The target is an Ada metal-binding domain-containing protein from Pseudomonadota, or possibly one domain of it. The site is mostly loops, rich in arginine, and the binder is an antibody Fv.

Target: MDMGLDQDACWRAVVARDARFDGRFFTGVVSTGIYCRPVCPARTPKRENVVFHPTAAAAEASGLRACLRCRPETAPDFAGWRGET

Starting design: VH: DVQLQESGPSLVKPSQTLSLTCSVTGDSIDNYDWSWIRKFPGNRLEYMGYVDLDGETYYNPSLKSRISITRDTSKNQYYLDLNSVTTEDTATYYCANNNLDYWGQGTLVTVSA VL: DIVLTQSPATLSVTPGNSVSLSCRASQSVGIRLHWYQQKSHESPRLLIKFISELESGIPSRFSGSGSGTDFTLSINSVETEDFGMYFCQQSRSYPFTFGGGTKLEIK

This is the structural model for those sequences.
């Protein structure tokens, strides 16, 4: 569990498809069992179905699988970056 | 709770299109990805594909271009079309969510001349 | 496709005894290995998800173990309602695939 993610900021980035956050967190969608990039072109899920993860590895460990549309396993590597915006 | 029910013909002739409906109750189909699975005589299960929240699809390559999965959010239903069937398509067909934890009861479809 | 090979194909057991069912994957599936029970004229029923997580409502005599490519479903003290087919399923890669099943029958 990563306690460093600001859930409201992540949600705002997802709604906006904000490319600055691509690779910095991942959107877990518990109702579909997938995780996505914040820039995923798919319809924005209901907030109640969303959990944010700091890495693809964390999302995978929680039981989510990679979205085939946005391919989150291929997201940019921002090692060492912190998502403050 | 989500509930699913398959409906459609139980007998289809070779070369025709097998068409099935899955009716979903208890939640909106906009909240899940939806899949079709079939079980052949002899107990072999095959994952056929899914349709996502936006109507985009994934299909098992074993079915090539014969399969189509679509949905109708106004009816809370999603559909399977399998073209050009042969007797090898005889199976029990299940609808399910793509996490495979909610299943319909299954419908046997026989392909016979 | 990831092939799941289940053994044995048929397992005869006297109620009260314990059994283990094997599932082997052709390549690693990580934690994405799940077990289903299917009785005659019923839909598959999820028993265990992610190797060892017991689904809600499933009796505690069922358990799962394994890692990577080798997985086991164990049933402690088999009861008469446990007879039927058991399938493993992987959700690591599309298409998802199922094992060929193990039939658990009364000895």
């Amino acid at each position: 569990m990563d306690m460093g993610l600001d859930q409201d900021a992540c949600w705002r980035a997802v709604v906006a498809r904000d490319a600055r956050f691509d690779g910095r967190f991942f959107t877990g969608v518990v109702s579909t069992g997938i995780y996505c990039r914040p820039v995923c072109p798919a319809r924005t899920p209901k907030r109640e179905n969303v959990v944010f993860h700091p890495t693809a590895a964390a999302a995978e460990a929680s039981g989510l699988r990679a979205c085939l549309r946005c391919r989150p396993e291929t997201a940019p590597d921002f090692a060492g970056w912190r998502g403050e915006t | 709770d989500v509930q699913l029910q398959e409906s459609g013909p139980s007998l289809v002739k070779p070369s025709q299109t097998l068409s099935l409906t899955c009716s979903v109750t208890g939640d909106s189909i906009d909240n899940y990805d939806w899949s079709w699975i079939r079980k052949f005589p002899g107990n072999r299960l095959e994952y056929m594909g899914y349709v996502d929240l936006d109507g985009e699809t994934y299909y098992n390559p074993s079915l090539k271009s014969r399969i189509s999965i679509t949905r109708d959010t106004s009816k809370n239903q999603y559909y399977l079309d399998l073209n050009s069937v042969t007797t090898e398509d005889t199976a029990t067909y299940y609808c399910a969510n793509n996490n495979l934890d909610y299943w319909g009861q299954g419908t046997l479809v026989t392909v016979s001349a | 496709d990831i092939v799941l090979t289940q053994s044995p194909a048929t397992l005869s057991v006297t109620p009260g005894n314990s059994v283990s069912l094997s599932c082997r994957a052709s390549q690693s599936v990580g934690i994405r290995l799940h077990w289903y029970q299917q009785k005659s004229h019923e839909s598959p029923r999820l028993l265990i998800k992610f190797i060892s997580e017991l689904e809600s409502g499933i009796p505690s005599r069922f358990s799962g173990s394994g890692s990577g490519t080798d997985f086991t479903l164990s049933i402690n003290s088999v009861e008469t309602e446990d007879f039927g087919m058991y399938f493993c399923q992987q959700s690591r890669s599309y298409p998802f695939t199922f094992g060929g099943g193990t039939k658990l029958e009364i000895k």

Numbering runs sequentially along each chain. Binder residues are marked VH or VL, and unmarked residues belong to the target. All structures and outcomes here are predictions, not measurements, and real binding may differ.

Q: VH D54 touches target A42 and forms salt bridges with R43 and R69, while VL F96 rests against R65. What do VH D54P and VL F96S do?

A: Predicted affinity falls far below that of the starting design, which remains the current lead. No reliable pose emerges, but losing both an acid between two arginines and a ring against a third is a plausible cause.

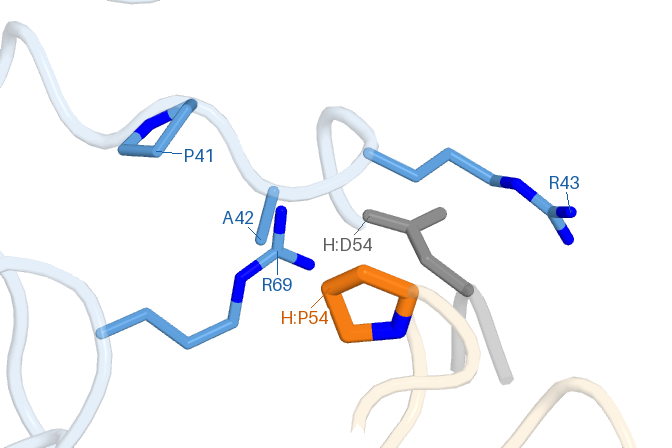
VH D54P is overlaid on the earlier pose near A42, R43 and R69, with the old side chain gray, the new one orange and target residues blue. Throughout, dashed lines are the polar contacts of just the one model drawn; only those that persist from model to model count as bonds in the text.

Q: VH Y32 lies against target S31, and VL F96 against R65. How does a design with VH Y32A and VL F96E fare?

A: It scores far below the current lead and cannot be placed with confidence. An acid near R65 may not make up for removing two aromatic contacts.

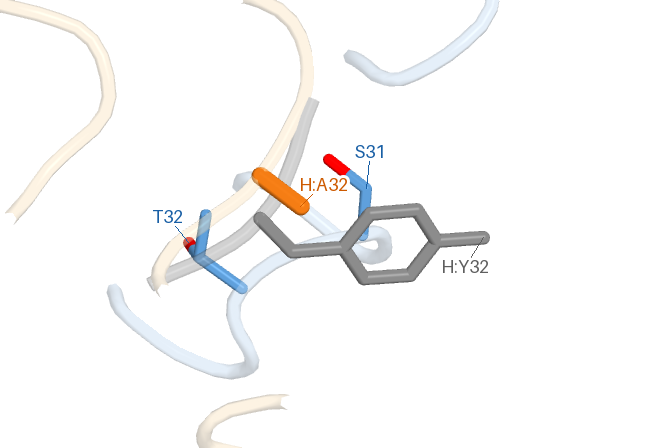
VH Y32A is shown with target S31 and T32.

Q: VH L53 hydrogen-bonds through its backbone to target R43, and VL S91 grazes R65. What follows from VH L53T and VL S91D?

A: Predicted affinity rises, and this design becomes the current lead. VL D91 forms a salt bridge with R65, while VH T53 only brushes T32 and R43. VH N99 gains a hydrogen bond to the T32 backbone, and VL R32 lets go of E60. The new charge pair may explain the gain, though neither substitution is tested alone.

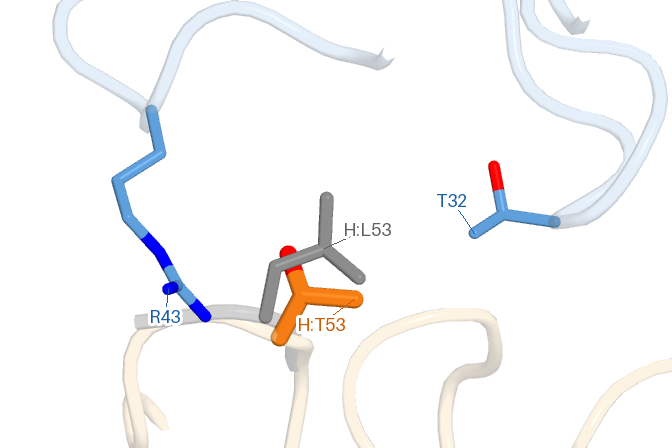
VH L53T is shown with target T32 and R43.

Q: VL F50 covers target G63, and VL F96 meets R65. What is expected of VL F50K with VL F96V?

A: The pair is expected to hurt. VL K50 still reaches G63, but VL V96 has no stable contact, and VH N31 loses its bond to S31. Valine may be too short to support R65.

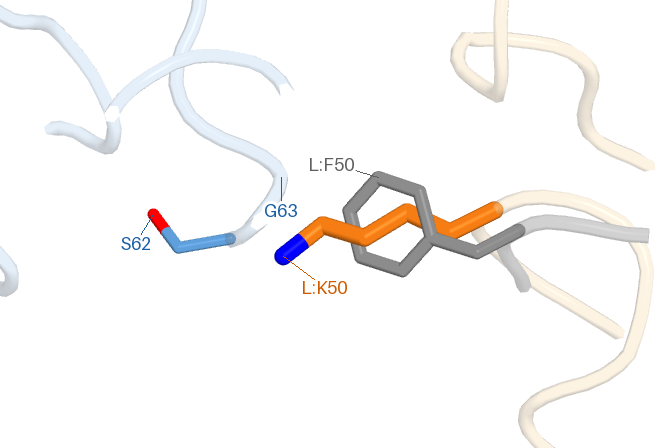
VL F50K is shown with target S62 and G63.

Q: The VH N31 backbone bonds to target S31, and VH D33 touches T32. Where do VH N31D and VH D33Y leave the design?

A: It scores about level, so neither is kept. VH D31 adds a salt bridge to K46 and VH Y33 extends to I34, but VH N99 loses its hydrogen bonds to T32 and R65. The gains and losses may cancel.

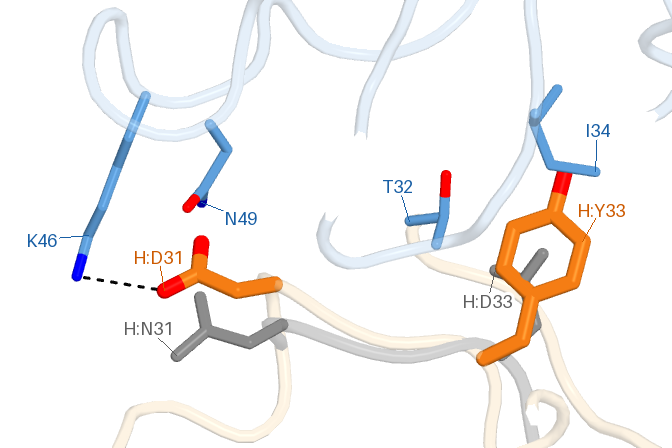
VH N31D and VH D33Y appear with target T32, I34 and K46.

Q: VH D52 pairs with target R69, and VH Y58 leans on L68. What happens with VH D52Q and VH Y58N?

A: Predicted affinity is lower. Both new residues touch L68, and VH Q52 bonds to its backbone. However, a neutral amide cannot replace the salt bridge, and contacts with S31, T32 and the R43 backbone are also lost, probably outweighing the new bond.

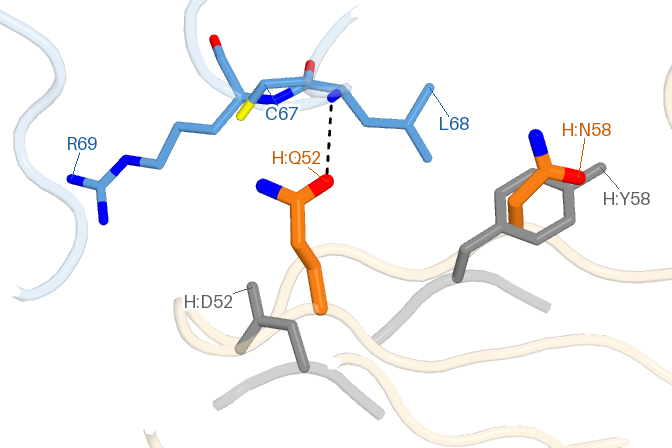
VH D52Q and VH Y58N appear with target L68 and R69.

Q: VH Y50 contacts target L68, and VL D91 pairs with R65. How do VH Y50F and VL D91K compare?

A: The design scores far below the current lead, without a dependable pose. Repulsion between the lysine and R65 is a likely contributor.

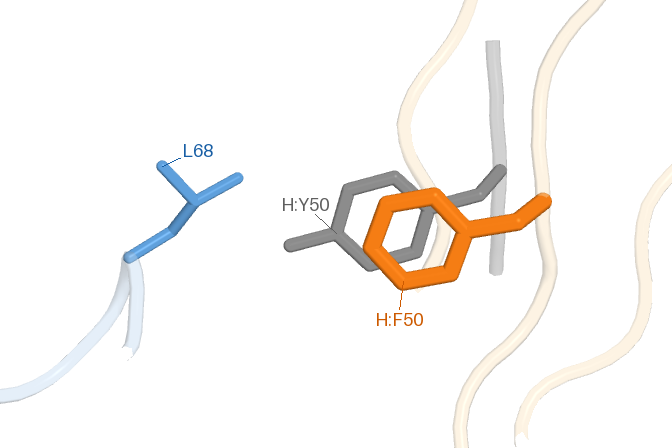
VH Y50F is shown with target L68.

Q: VH N98 skims target R65, while VH N99 hydrogen-bonds to R65 and the T32 backbone. What comes of VH N98Y and VH N99Q?

A: Predicted affinity falls sharply. The pose is too uncertain to interpret, though both side chains grow and may crowd this part of CDR-H3.

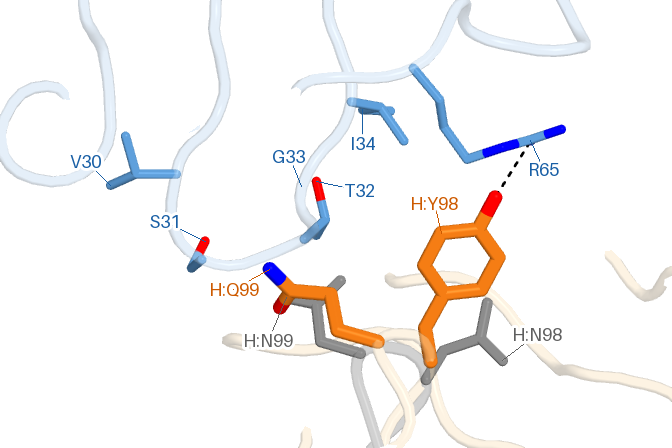
VH N98Y and VH N99Q appear with target T32, G33 and R65.

Q: VH D30 forms a salt bridge with target R43, and VH N99 links T32 and R65. What about VH D30F with VH N99P?

A: These are expected to hurt badly, and no trustworthy pose results. Neither new side chain can make the old polar contacts, and proline may also distort the loop.

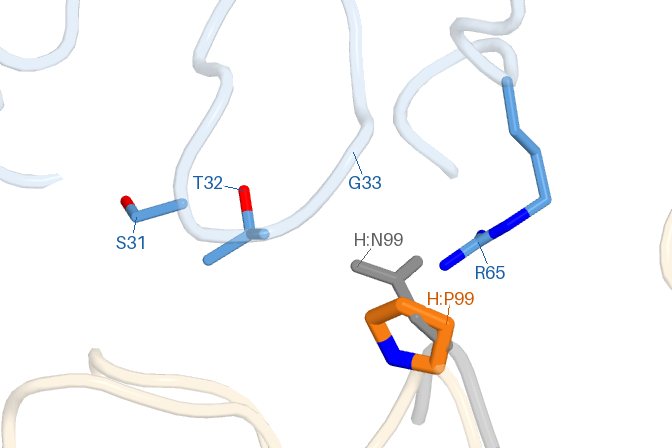
VH N99P is shown with target S31, T32 and R65.

Q: VH Y32 sits against target S31, while VL G30 has no lasting contact. What is the effect of VH Y32R and VL G30R?

A: Predicted affinity is higher, and both join the current lead. VL R30 forms a salt bridge with E60, VH R32 only grazes S31 and T32, and VL Y94 gains contact with R65. Engaging the site's one acid again is the likeliest benefit, although the substitutions are not separated.

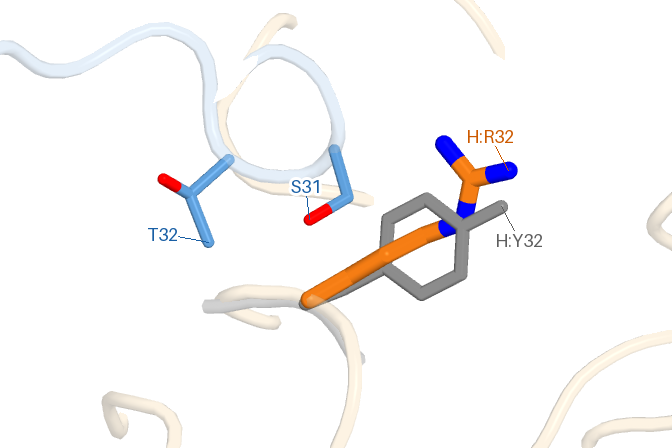
VH Y32R is shown with target S31 and T32.

Q: VL R32 bonds to the backbone of target G63 and L64 and lies along R65, while VL Y94 touches R65 and L68. How do VL R32Q and VL Y94H fare?

A: The design scores far below the current lead. VL Q32 holds only G63, VL H94 scarcely reaches L68, and VH Y50 and VH Y58 both lose L68. New contacts with R43 and S31 apparently cannot offset the loss of aromatic packing around that leucine.

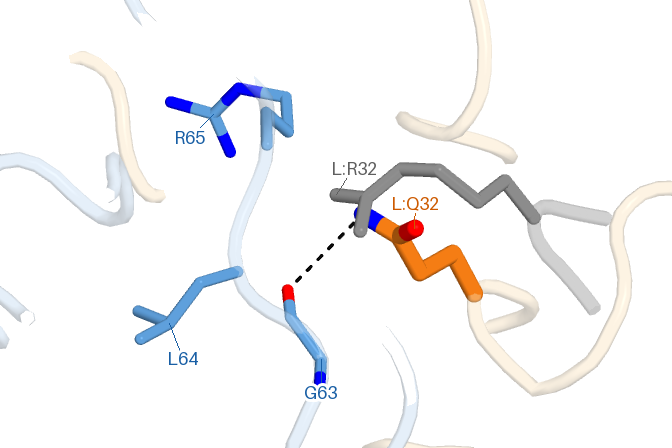
VL R32Q is shown with target G63, L64 and R65.

Q: VH N31 bonds to target S31, and VH D54 engages A42, R43 and R69. What do VH N31L and VH D54Y bring?

A: Predicted affinity falls steeply, with no convincing pose. As with proline at VH 54, removing a small acid from these basic surroundings may be costly.

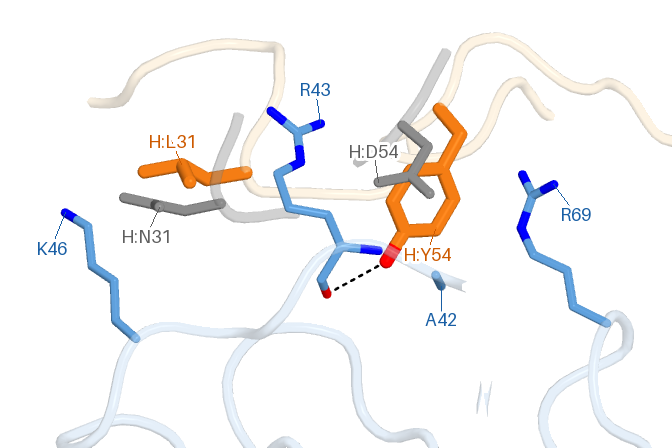
VH N31L and VH D54Y appear with target R43, K46 and R69.

Q: VH Y50 rests on target L68, and VL E53 has no steady partner. What results from VH Y50F and VL E53K?

A: The pair is expected to help and is carried forward. VH F50 keeps L68, and VL K53 still lacks a partner, so the contacts do not explain the gain. The result does suggest that VL D91K drove the earlier loss with VH Y50F.

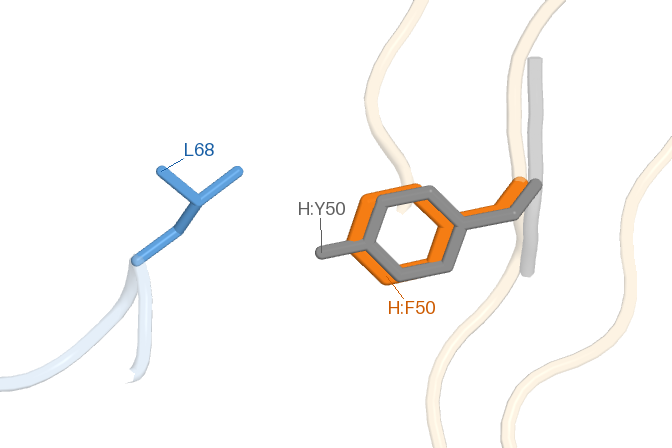
VH Y50F appears beside target L68.

Q: VH N31 bonds to target S31, while VL R32 bonds to the G63 backbone and flanks R65. What happens when VH N31D is combined with VL R32Q?

A: Predicted affinity falls. VH D31 again pairs with K46, but VL Q32 merely brushes R65, and VH D52 loses its bridge to R69. Both designs with VL R32Q lose ground, suggesting that arginine's reach is useful despite the like charge nearby.

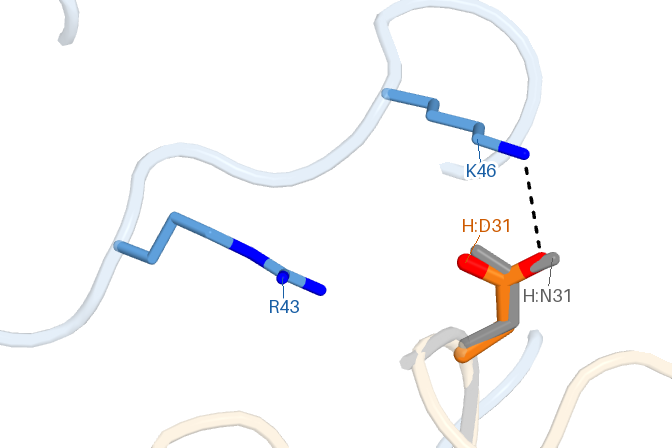
VH N31D is shown with target R43 and K46.

Q: VH N99 bonds to target T32 and R65, and VL Y94 contacts L68. How does a design with VH N99E and VL Y94W score?

A: It scores far below the current lead. VL W94 retains L68, but VH E99 only skims T32 and G33 and forms no bridge to R65. VH N98 gains a bond to R65, while VH N31 loses its bond to S31 and VH D52 its bridge to R69. Asparagine's fit may matter more here than charge.

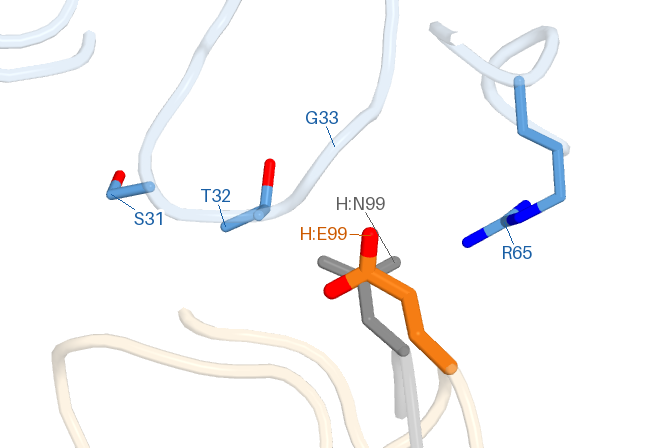
VH N99E is shown with target T32, G33 and R65.

Q: VH R32 lightly touches target S31 and T32, and VL F50 covers G63. What do VH R32I and VL F50Y change?

A: Predicted affinity is lower, and the current lead stands. VH I32 makes similarly faint contact, and VL Y50 adds a hydrogen bond to the G63 backbone. The contacts leave the drop unexplained.

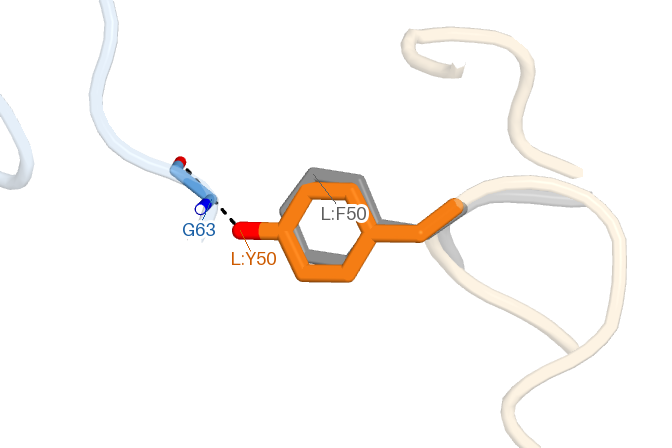
VL F50Y is shown with target G63.

The best design carries VH Y32R, VH Y50F, VH L53T, VL G30R, VL E53K and VL S91D. It scores far above the start, and its interface is predicted with moderate confidence.

Final design: VH: DVQLQESGPSLVKPSQTLSLTCSVTGDSIDNRDWSWIRKFPGNRLEYMGFVDTDGETYYNPSLKSRISITRDTSKNQYYLDLNSVTTEDTATYYCANNNLDYWGQGTLVTVSA VL: DIVLTQSPATLSVTPGNSVSLSCRASQSVRIRLHWYQQKSHESPRLLIKFISKLESGIPSRFSGSGSGTDFTLSINSVETEDFGMYFCQQDRSYPFTFGGGTKLEIK

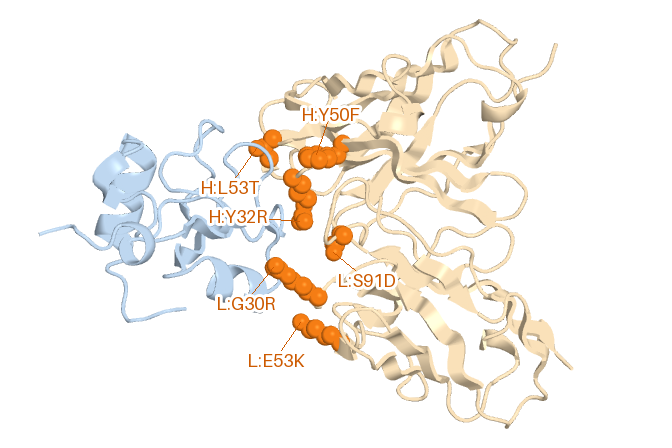
The final complex shows the target in pale blue and the binder in pale orange, with side chains that differ from the start as orange spheres.

Because the substitutions come in pairs, the preference at any one position is an inference. The predictions favor charges matched locally: aspartate at VL 91 for target R65, aspartates at VH 52 and VH 54 for the R69 and R43 patch, and arginine at VL 30 for E60. They also favor aromatic rings at VH 50, VH 58 and VL 94 around L68, with phenylalanine at VL 96 against R65 and at VL 50 over G63. VH N99 and VL R32 appear worth keeping for their hydrogen bonds to the target backbone.

The predictions disfavor a positive charge at VL 91, smaller side chains at VL 96, and replacing VH D54 or VH N99. An extra salt bridge or hydrogen bond, such as one to K46, is not enough to raise predicted affinity if established contacts give way.